# Mutating a minibinder against a bacterial lipoyl-binding domain

The starting design was a 77-residue minibinder set against the strands of a bacterial lipoyl-binding domain-containing protein.

Target sequence: MQLRIPVALQDENVKCDVRGLEIEVGQQINSGDYIAELRYEVLSDVPLDCPVVLFGDLIAQAGGTVISIATELTGPMGMVIAEIGEETGDFPVTFETM

Starting binder: GQYSLVDDDGKERRFALSPSMLNLPEGKSLKLFMQLGVDENGDEKLAEIEVTAEKDKNGEPTLRPVPKRIFKRKRRR

The two are predicted to dock like this:
Amino acid sequence: MQLRIPVALQDENVKCDVRGLEIEVGQQINSGDYIAELRYEVLSDVPLDCPVVLFGDLIAQAGGTVISIATELTGPMGMVIAEIGEETGDFPVTFETM
Amino acid sequence: GQYSLVDDDGKERRFALSPSMLNLPEGKSLKLFMQLGVDENGDEKLAEIEVTAEKDKNGEPTLRPVPKRIFKRKRRR
Repeated sequence: MQLRIPVALQDENVKCDVRGLEIEVGQQINSGDYIAELRYEVLSDVPLDCPVVLFGDLIAQAGGTVISIATELTGPMGMVIAEIGEETGDFPVTFETM
Repeated sequence: GQYSLVDDDGKERRFALSPSMLNLPEGKSLKLFMQLGVDENGDEKLAEIEVTAEKDKNGEPTLRPVPKRIFKRKRRR
């Protein structure tokens, strides 16, 4: 199953960073386990003083073995950040905003 | 839309946020942050903003930002 950055905002003009990743290849994860912190930065084509950001925690909602972790942990919403188990589909997670 | 707040040094800080981006029901609020800066250690200075979805005089979607606090947060690795 593919573990993806949640689509938490309705606009594609967002840069996401995965921070503090607490999973590693070969690890058995369980429902309720902490995966990472996510930072969503709202991008603007207008020069502004400060970016607007959304923070939150990515929490597992199922179990599985970590098969692989993405090399790049910065990108758009929906980007795959890890492969969990052998099954097809999206790995269930919750995003708990700070 | 474009909005502003005054930081703890008295400086006006501008930001952009679209009501449609949040998909927030009228009367509901969301906690967001302005990143005011990053220090030499990578620690982030943040202004916490409560953003409430409202309608303007013409019935068009708008946001009401309310600054709550300014703090520094250690960046996770």

All structures and binding outcomes here came from computation, not experiment. Residues belong to the binder unless identified as the target's.

On strand 3, F33 and Q35 made backbone hydrogen bonds with target V53 and P51. F15, L32 and L46 covered hydrophobic target residues V52, L54 and F55, while E44 formed salt bridges with target R19 and R39. The loop around M21 met target Q10.

## Step 1: A16G, L22I and L36E

Predicted affinity fell sharply with A16G, L22I and L36E. E36 placed a carboxylate against target C50, and I22 lost a faint contact with target L9. Position 16 only grazed the target either way, but glycine may have loosened strand 2.

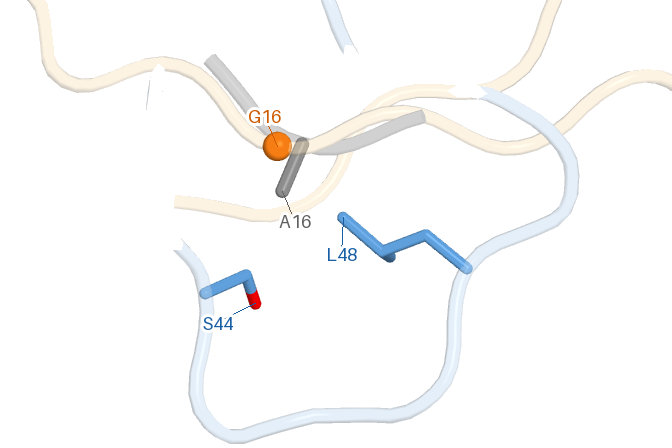
A16G beside target S44 and L48, with the old side chain gray, the new one orange and target residues blue. In every panel, a dashed line is a polar contact in that particular model; the text counts only contacts that most of the models share.

## Step 2: R13E and F33L

R13E with F33L was computed to be unfavorable. E13 still touched target C50 but brought negative charge near target D49, suggesting repulsion. L33 preserved the phenylalanine's contacts, although neighboring L32 lost target L54.

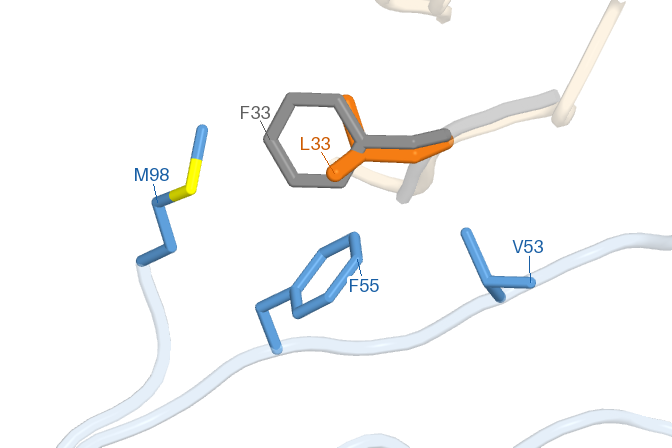
F33L with target V53, F55 and M98.

## Step 3: L22W and L36Q

L22W and L36Q were predicted to be very harmful. The tryptophan reached target L9, V42 and L54, while position 36 still only brushed target C50. Q35 lost its hydrogen bond to target R39, so accommodating the larger ring may have cost contacts elsewhere.

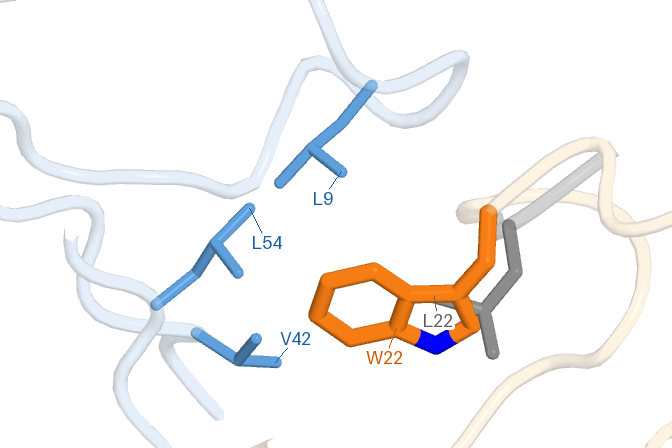
L22W with target L9, V42 and L54.

## Step 4: L17F and M34Y

With L17F and M34Y, predicted affinity decreased greatly. F17 scarcely reached the target, whereas Y34 kept target C50 and added target V52. These contacts do not explain the decline.

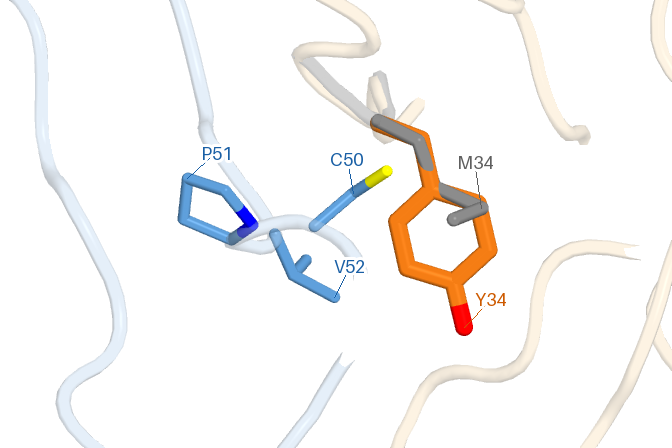
M34Y with target C50, P51 and V52.

## Step 5: S20E and M21Q

S20E and M21Q raised predicted affinity, and this variant became the running best. Q21 kept the backbone hydrogen bond with target Q10 and contact with target D11, but gave up methionine's packing against target L9 and V42. E20 made only glancing contacts. A more polar loop may have suited this polar edge of the target.

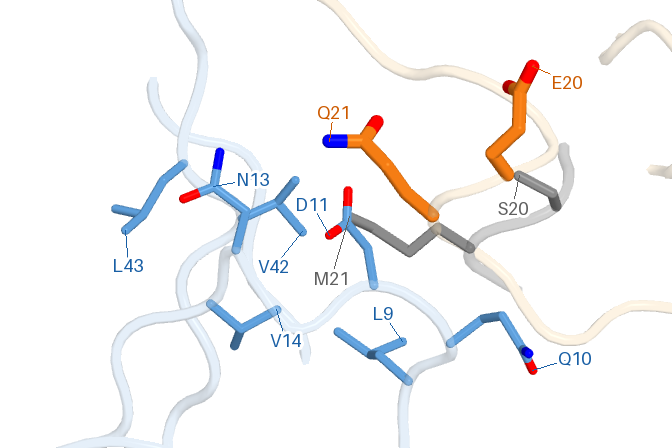
M21Q and S20E with target L9, Q10, D11, N13, V14, V42 and L43.

## Step 6: D9Q, G37D and R73H

Together, D9Q, G37D and R73H were computed to be favorable and were carried forward. H73 replaced a salt bridge to target E37 with a hydrogen bond and lay against target F55 as well as M98. A compact, polar ring plausibly suited that mixed surface. Positions 9 and 37 made no lasting contacts but could have contributed indirectly.

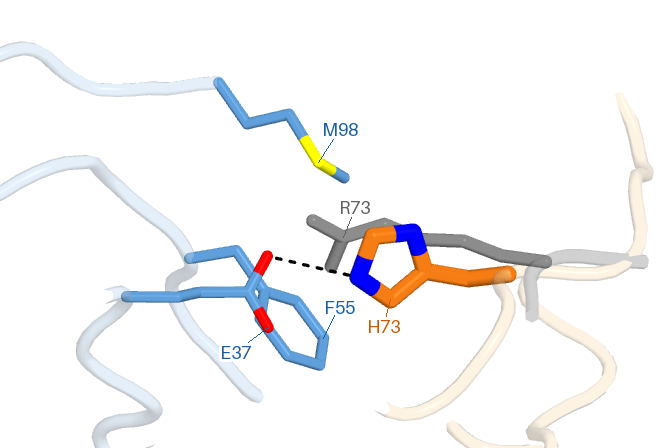
R73H with target E37, F55 and M98.

## Step 7: A16E and F33L

Predicted affinity fell steeply after A16E and F33L. E16 put charge against hydrophobic target L48, where alanine had rested. L33 kept its backbone bond but lost target M98. As in step 2, L32 lost target L54, suggesting that the F33 ring helped seat the strand.

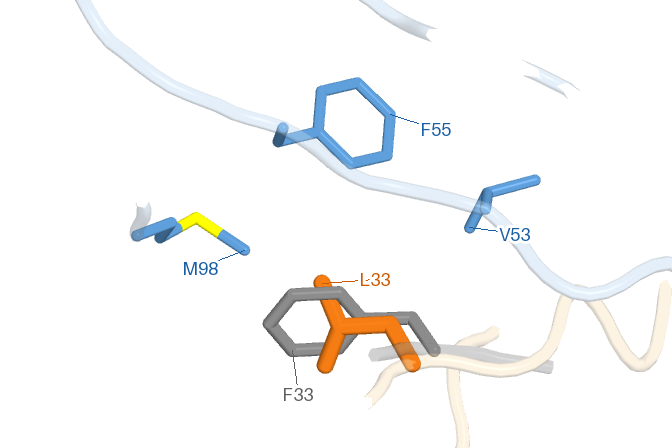
F33L beside target V53, F55 and M98.

## Step 8: F15E and E20D

F15E and E20D were computed to be strongly unfavorable. F15 had covered target V52, but E15 found no stable partner, and R14 lost its backbone bond with target C50. Position 20 remained peripheral, making the lost hydrophobic contact the likelier cause.

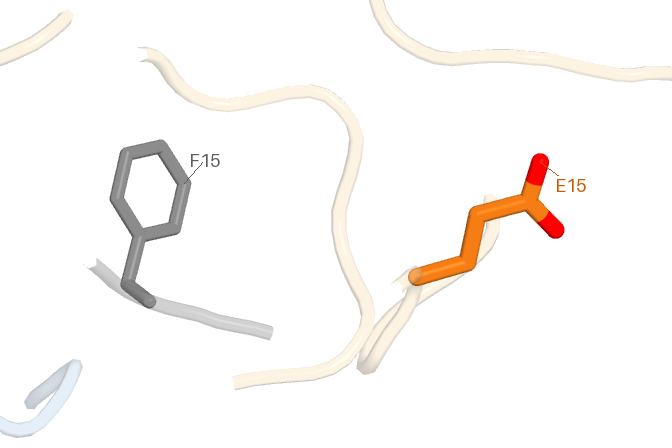
F15E, with the old binder laid onto the new pose and no target residue close enough to draw.

## Step 9: N23G and M34A

Predicted affinity increased with N23G and M34A, and both joined the running best. Methionine had pressed against target C50, whereas A34 only skimmed target C50 and P51. Position 23 still grazed target Q10, but E20 and Q21 gained backbone hydrogen bonds to target Q10 and D11, respectively. The smaller residues may have let the loop and strand settle.

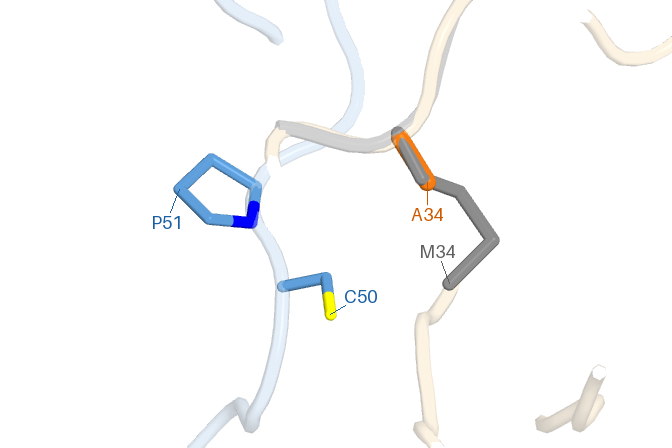
M34A with target C50 and P51.

## Step 10: L22F, F33K and A34I

The combination of L22F, F33K and A34I was predicted to be highly harmful. K33 lost the aromatic contact with target F55. F22 gained packing against target L9, and I34 against target C50 and V52, but E20 lost its bond to target Q10. Alongside steps 4 and 9, this hinted that position 34 had little room for bulk.

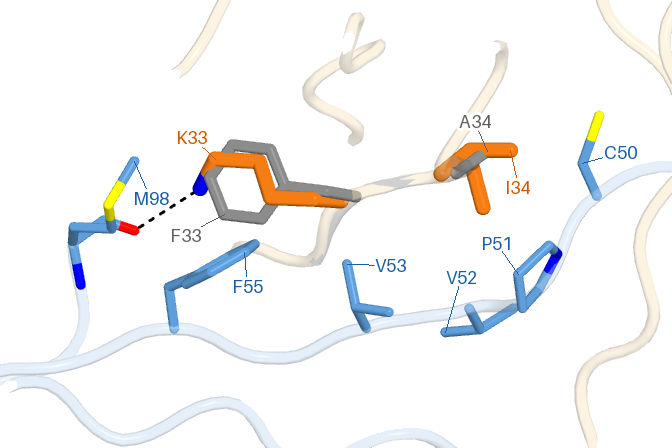
F33K and A34I with target C50, P51, V52, V53, F55 and M98.

## Step 11: A16Y and E44Y

A16Y and E44Y lowered predicted affinity. Y16 made fuller contact with target S44 and L48. Y44 lay against target R19, R39 and F55, but offered a hydrogen bond to target R19 in place of glutamate's salt bridges. Extra packing apparently could not replace charge pairing.

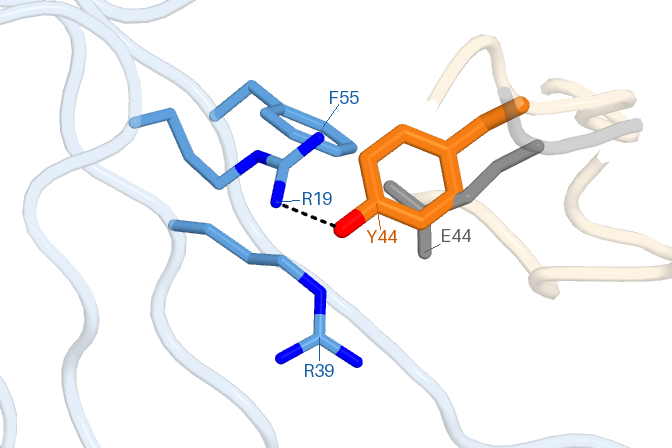
E44Y with target R19, R39 and F55.

## Step 12: R14N and L46F

A large decrease in predicted affinity followed R14N and L46F. N14 retained the backbone bonds to target D49 and C50, and F46 touched target V53 as well as F55. Elsewhere, H73 lost target M98 and R75 lost packing against target R19. These modest changes leave the size of the drop unexplained.

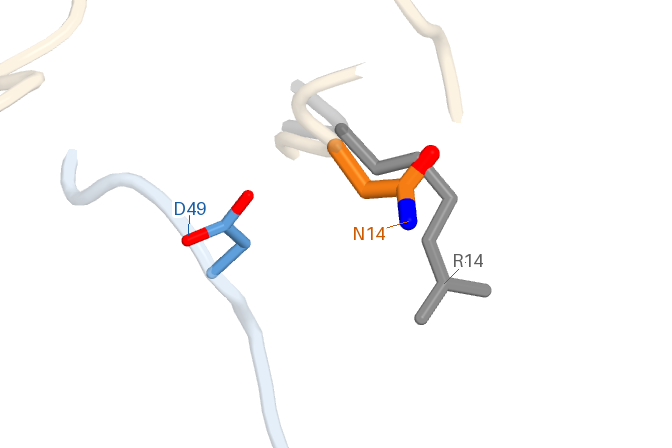
R14N with target D49.

## Step 13: L17K and E20K

L17K with E20K was computed to be very unfavorable. Neither lysine engaged the target, removing L17's packing against target V42 and E20's bond to target Q10. R13 also lost the salt bridge it made with target D49 in the running best. Lysine was probably a poor partner for the valine.

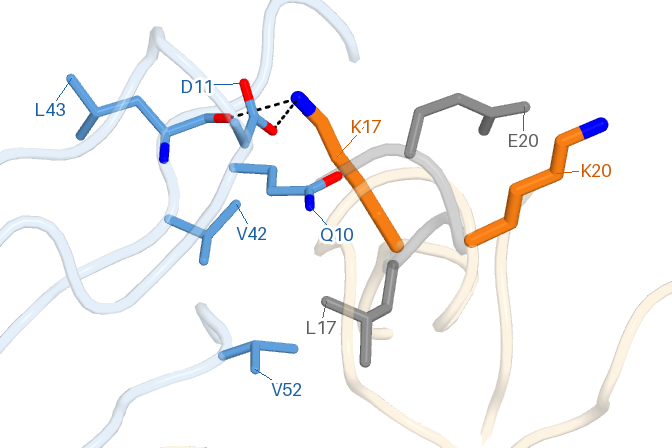
L17K and E20K with target Q10, D11, V42, L43 and V52.

## Step 14: E20P, L22V and E44Q

With E20P, L22V and E44Q, predicted affinity fell substantially. Neutral Q44 lost the salt bridges to target R19 and R39, again pointing to a need for negative charge. P20 lost the hydrogen bond to target Q10, while position 22 stayed marginal.

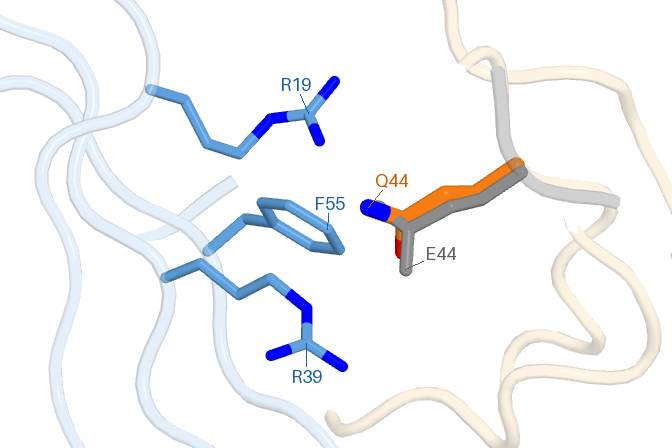
E44Q with target R19, R39 and F55.

## Step 15: R13M, L22S and F33I

R13M, L22S and F33I were predicted to be severely harmful. M13 kept arginine's packing but could not form a salt bridge with target D49. I33 lost target F55, S22 made no lasting contact, and F15 left target V52. Several losses probably added up.

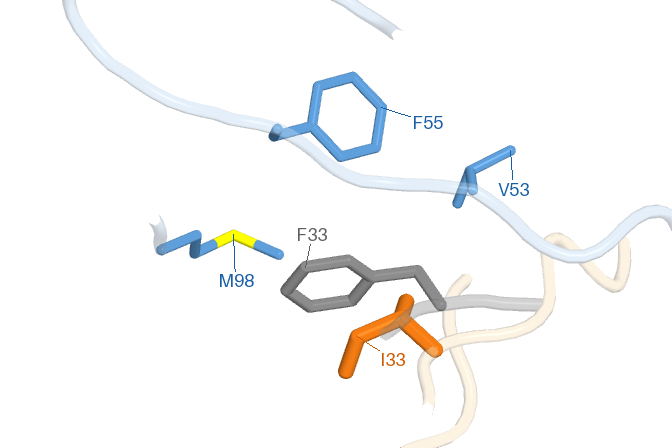
F33I with target V53, F55 and M98.

## Step 16: Q2F and E20Y

Q2F and E20Y were predicted to be harmless but brought no clear gain, so the running best stood. F2 packed against target V46, which glutamine had only brushed. Y20 preserved the backbone hydrogen bond to target Q10, suggesting that this bond did not require glutamate.

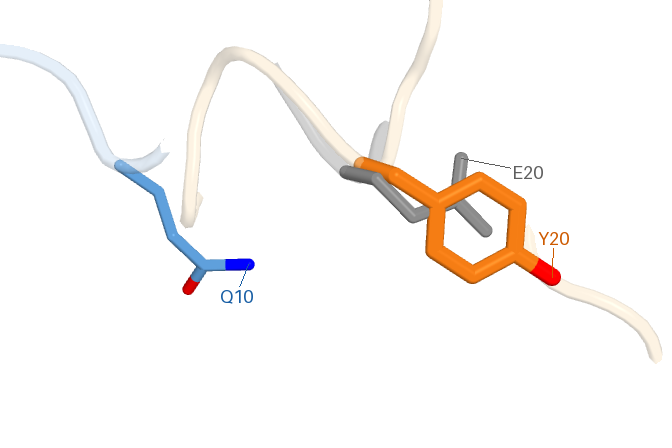
E20Y with target Q10.

## Step 17: F15P and L22Q

Predicted affinity decreased sharply with F15P and L22Q. P15 touched target C50 instead of V52, and the backbone bond with target C50 shifted from R14 to A16. Proline, which lacks a backbone NH, probably distorted the strand. Q22 lost leucine's faint contacts.

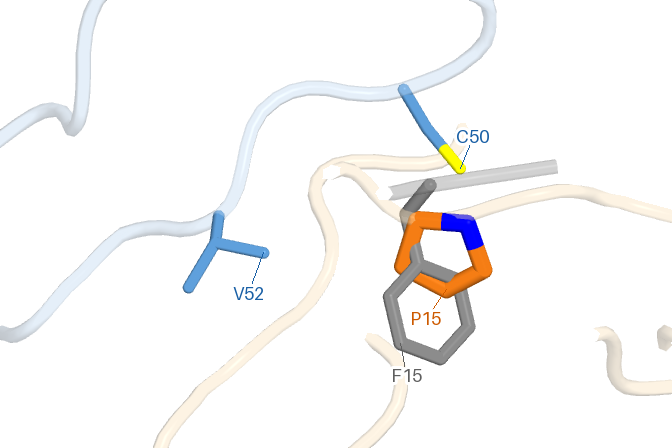
F15P with target C50 and V52.

## Step 18: Q21I and L32D

Q21I and L32D were computed to be highly unfavorable, and the variant could not be placed reliably on the target. Its contacts are therefore unknown. Q21 had bonded with target Q10 and D11, while L32 had covered target V52 and L54, a hydrophobic patch likely to disfavor aspartate.

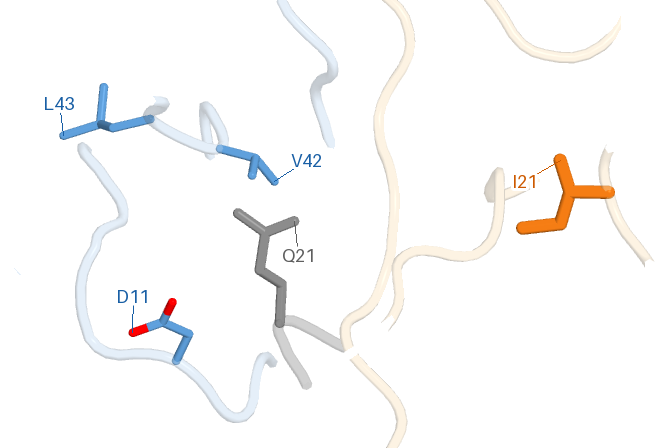
Q21I with target D11, V42 and L43, the variant laid onto the earlier design's pose.

## The resulting design

The best design emerged at step 9 and carried D9Q, S20E, M21Q, N23G, M34A, G37D and R73H. Its predicted affinity was far above that of the start, and its interface was modelled with confidence.

Final binder: GQYSLVDDQGKERRFALSPEQLGLPEGKSLKLFAQLDVDENGDEKLAEIEVTAEKDKNGEPTLRPVPKRIFKHKRRR

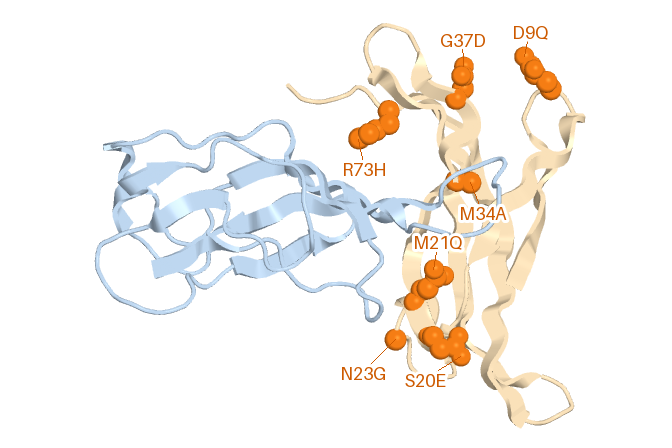
The final complex, with the target pale blue, the binder pale orange and side chains that differ from the start as orange spheres.

## What this target wants from a binder

Because mutations always came in groups, preferences at single positions remain inferences. The predictions favored backbone hydrogen bonds from R14, Q35 and F33 to target C50, P51 and V53, surrounded by hydrophobic side chains: F15 and L32 over target V52, L17 on target V42, and L46 and an aromatic F33 against target F55.

Around that core, they favored a positive residue at 13 for target D49, a negative one at 44 for target R19 and R39, and histidine at 73 between target E37 and F55. A small residue at 34 and a polar loop bonding to target Q10 and D11 also accompanied predicted gains.

The predictions disfavored charges on the hydrophobic core, proline in strand 2, removal of the charges at 13 and 44, and bulk at 22 or 34, even when it added contacts.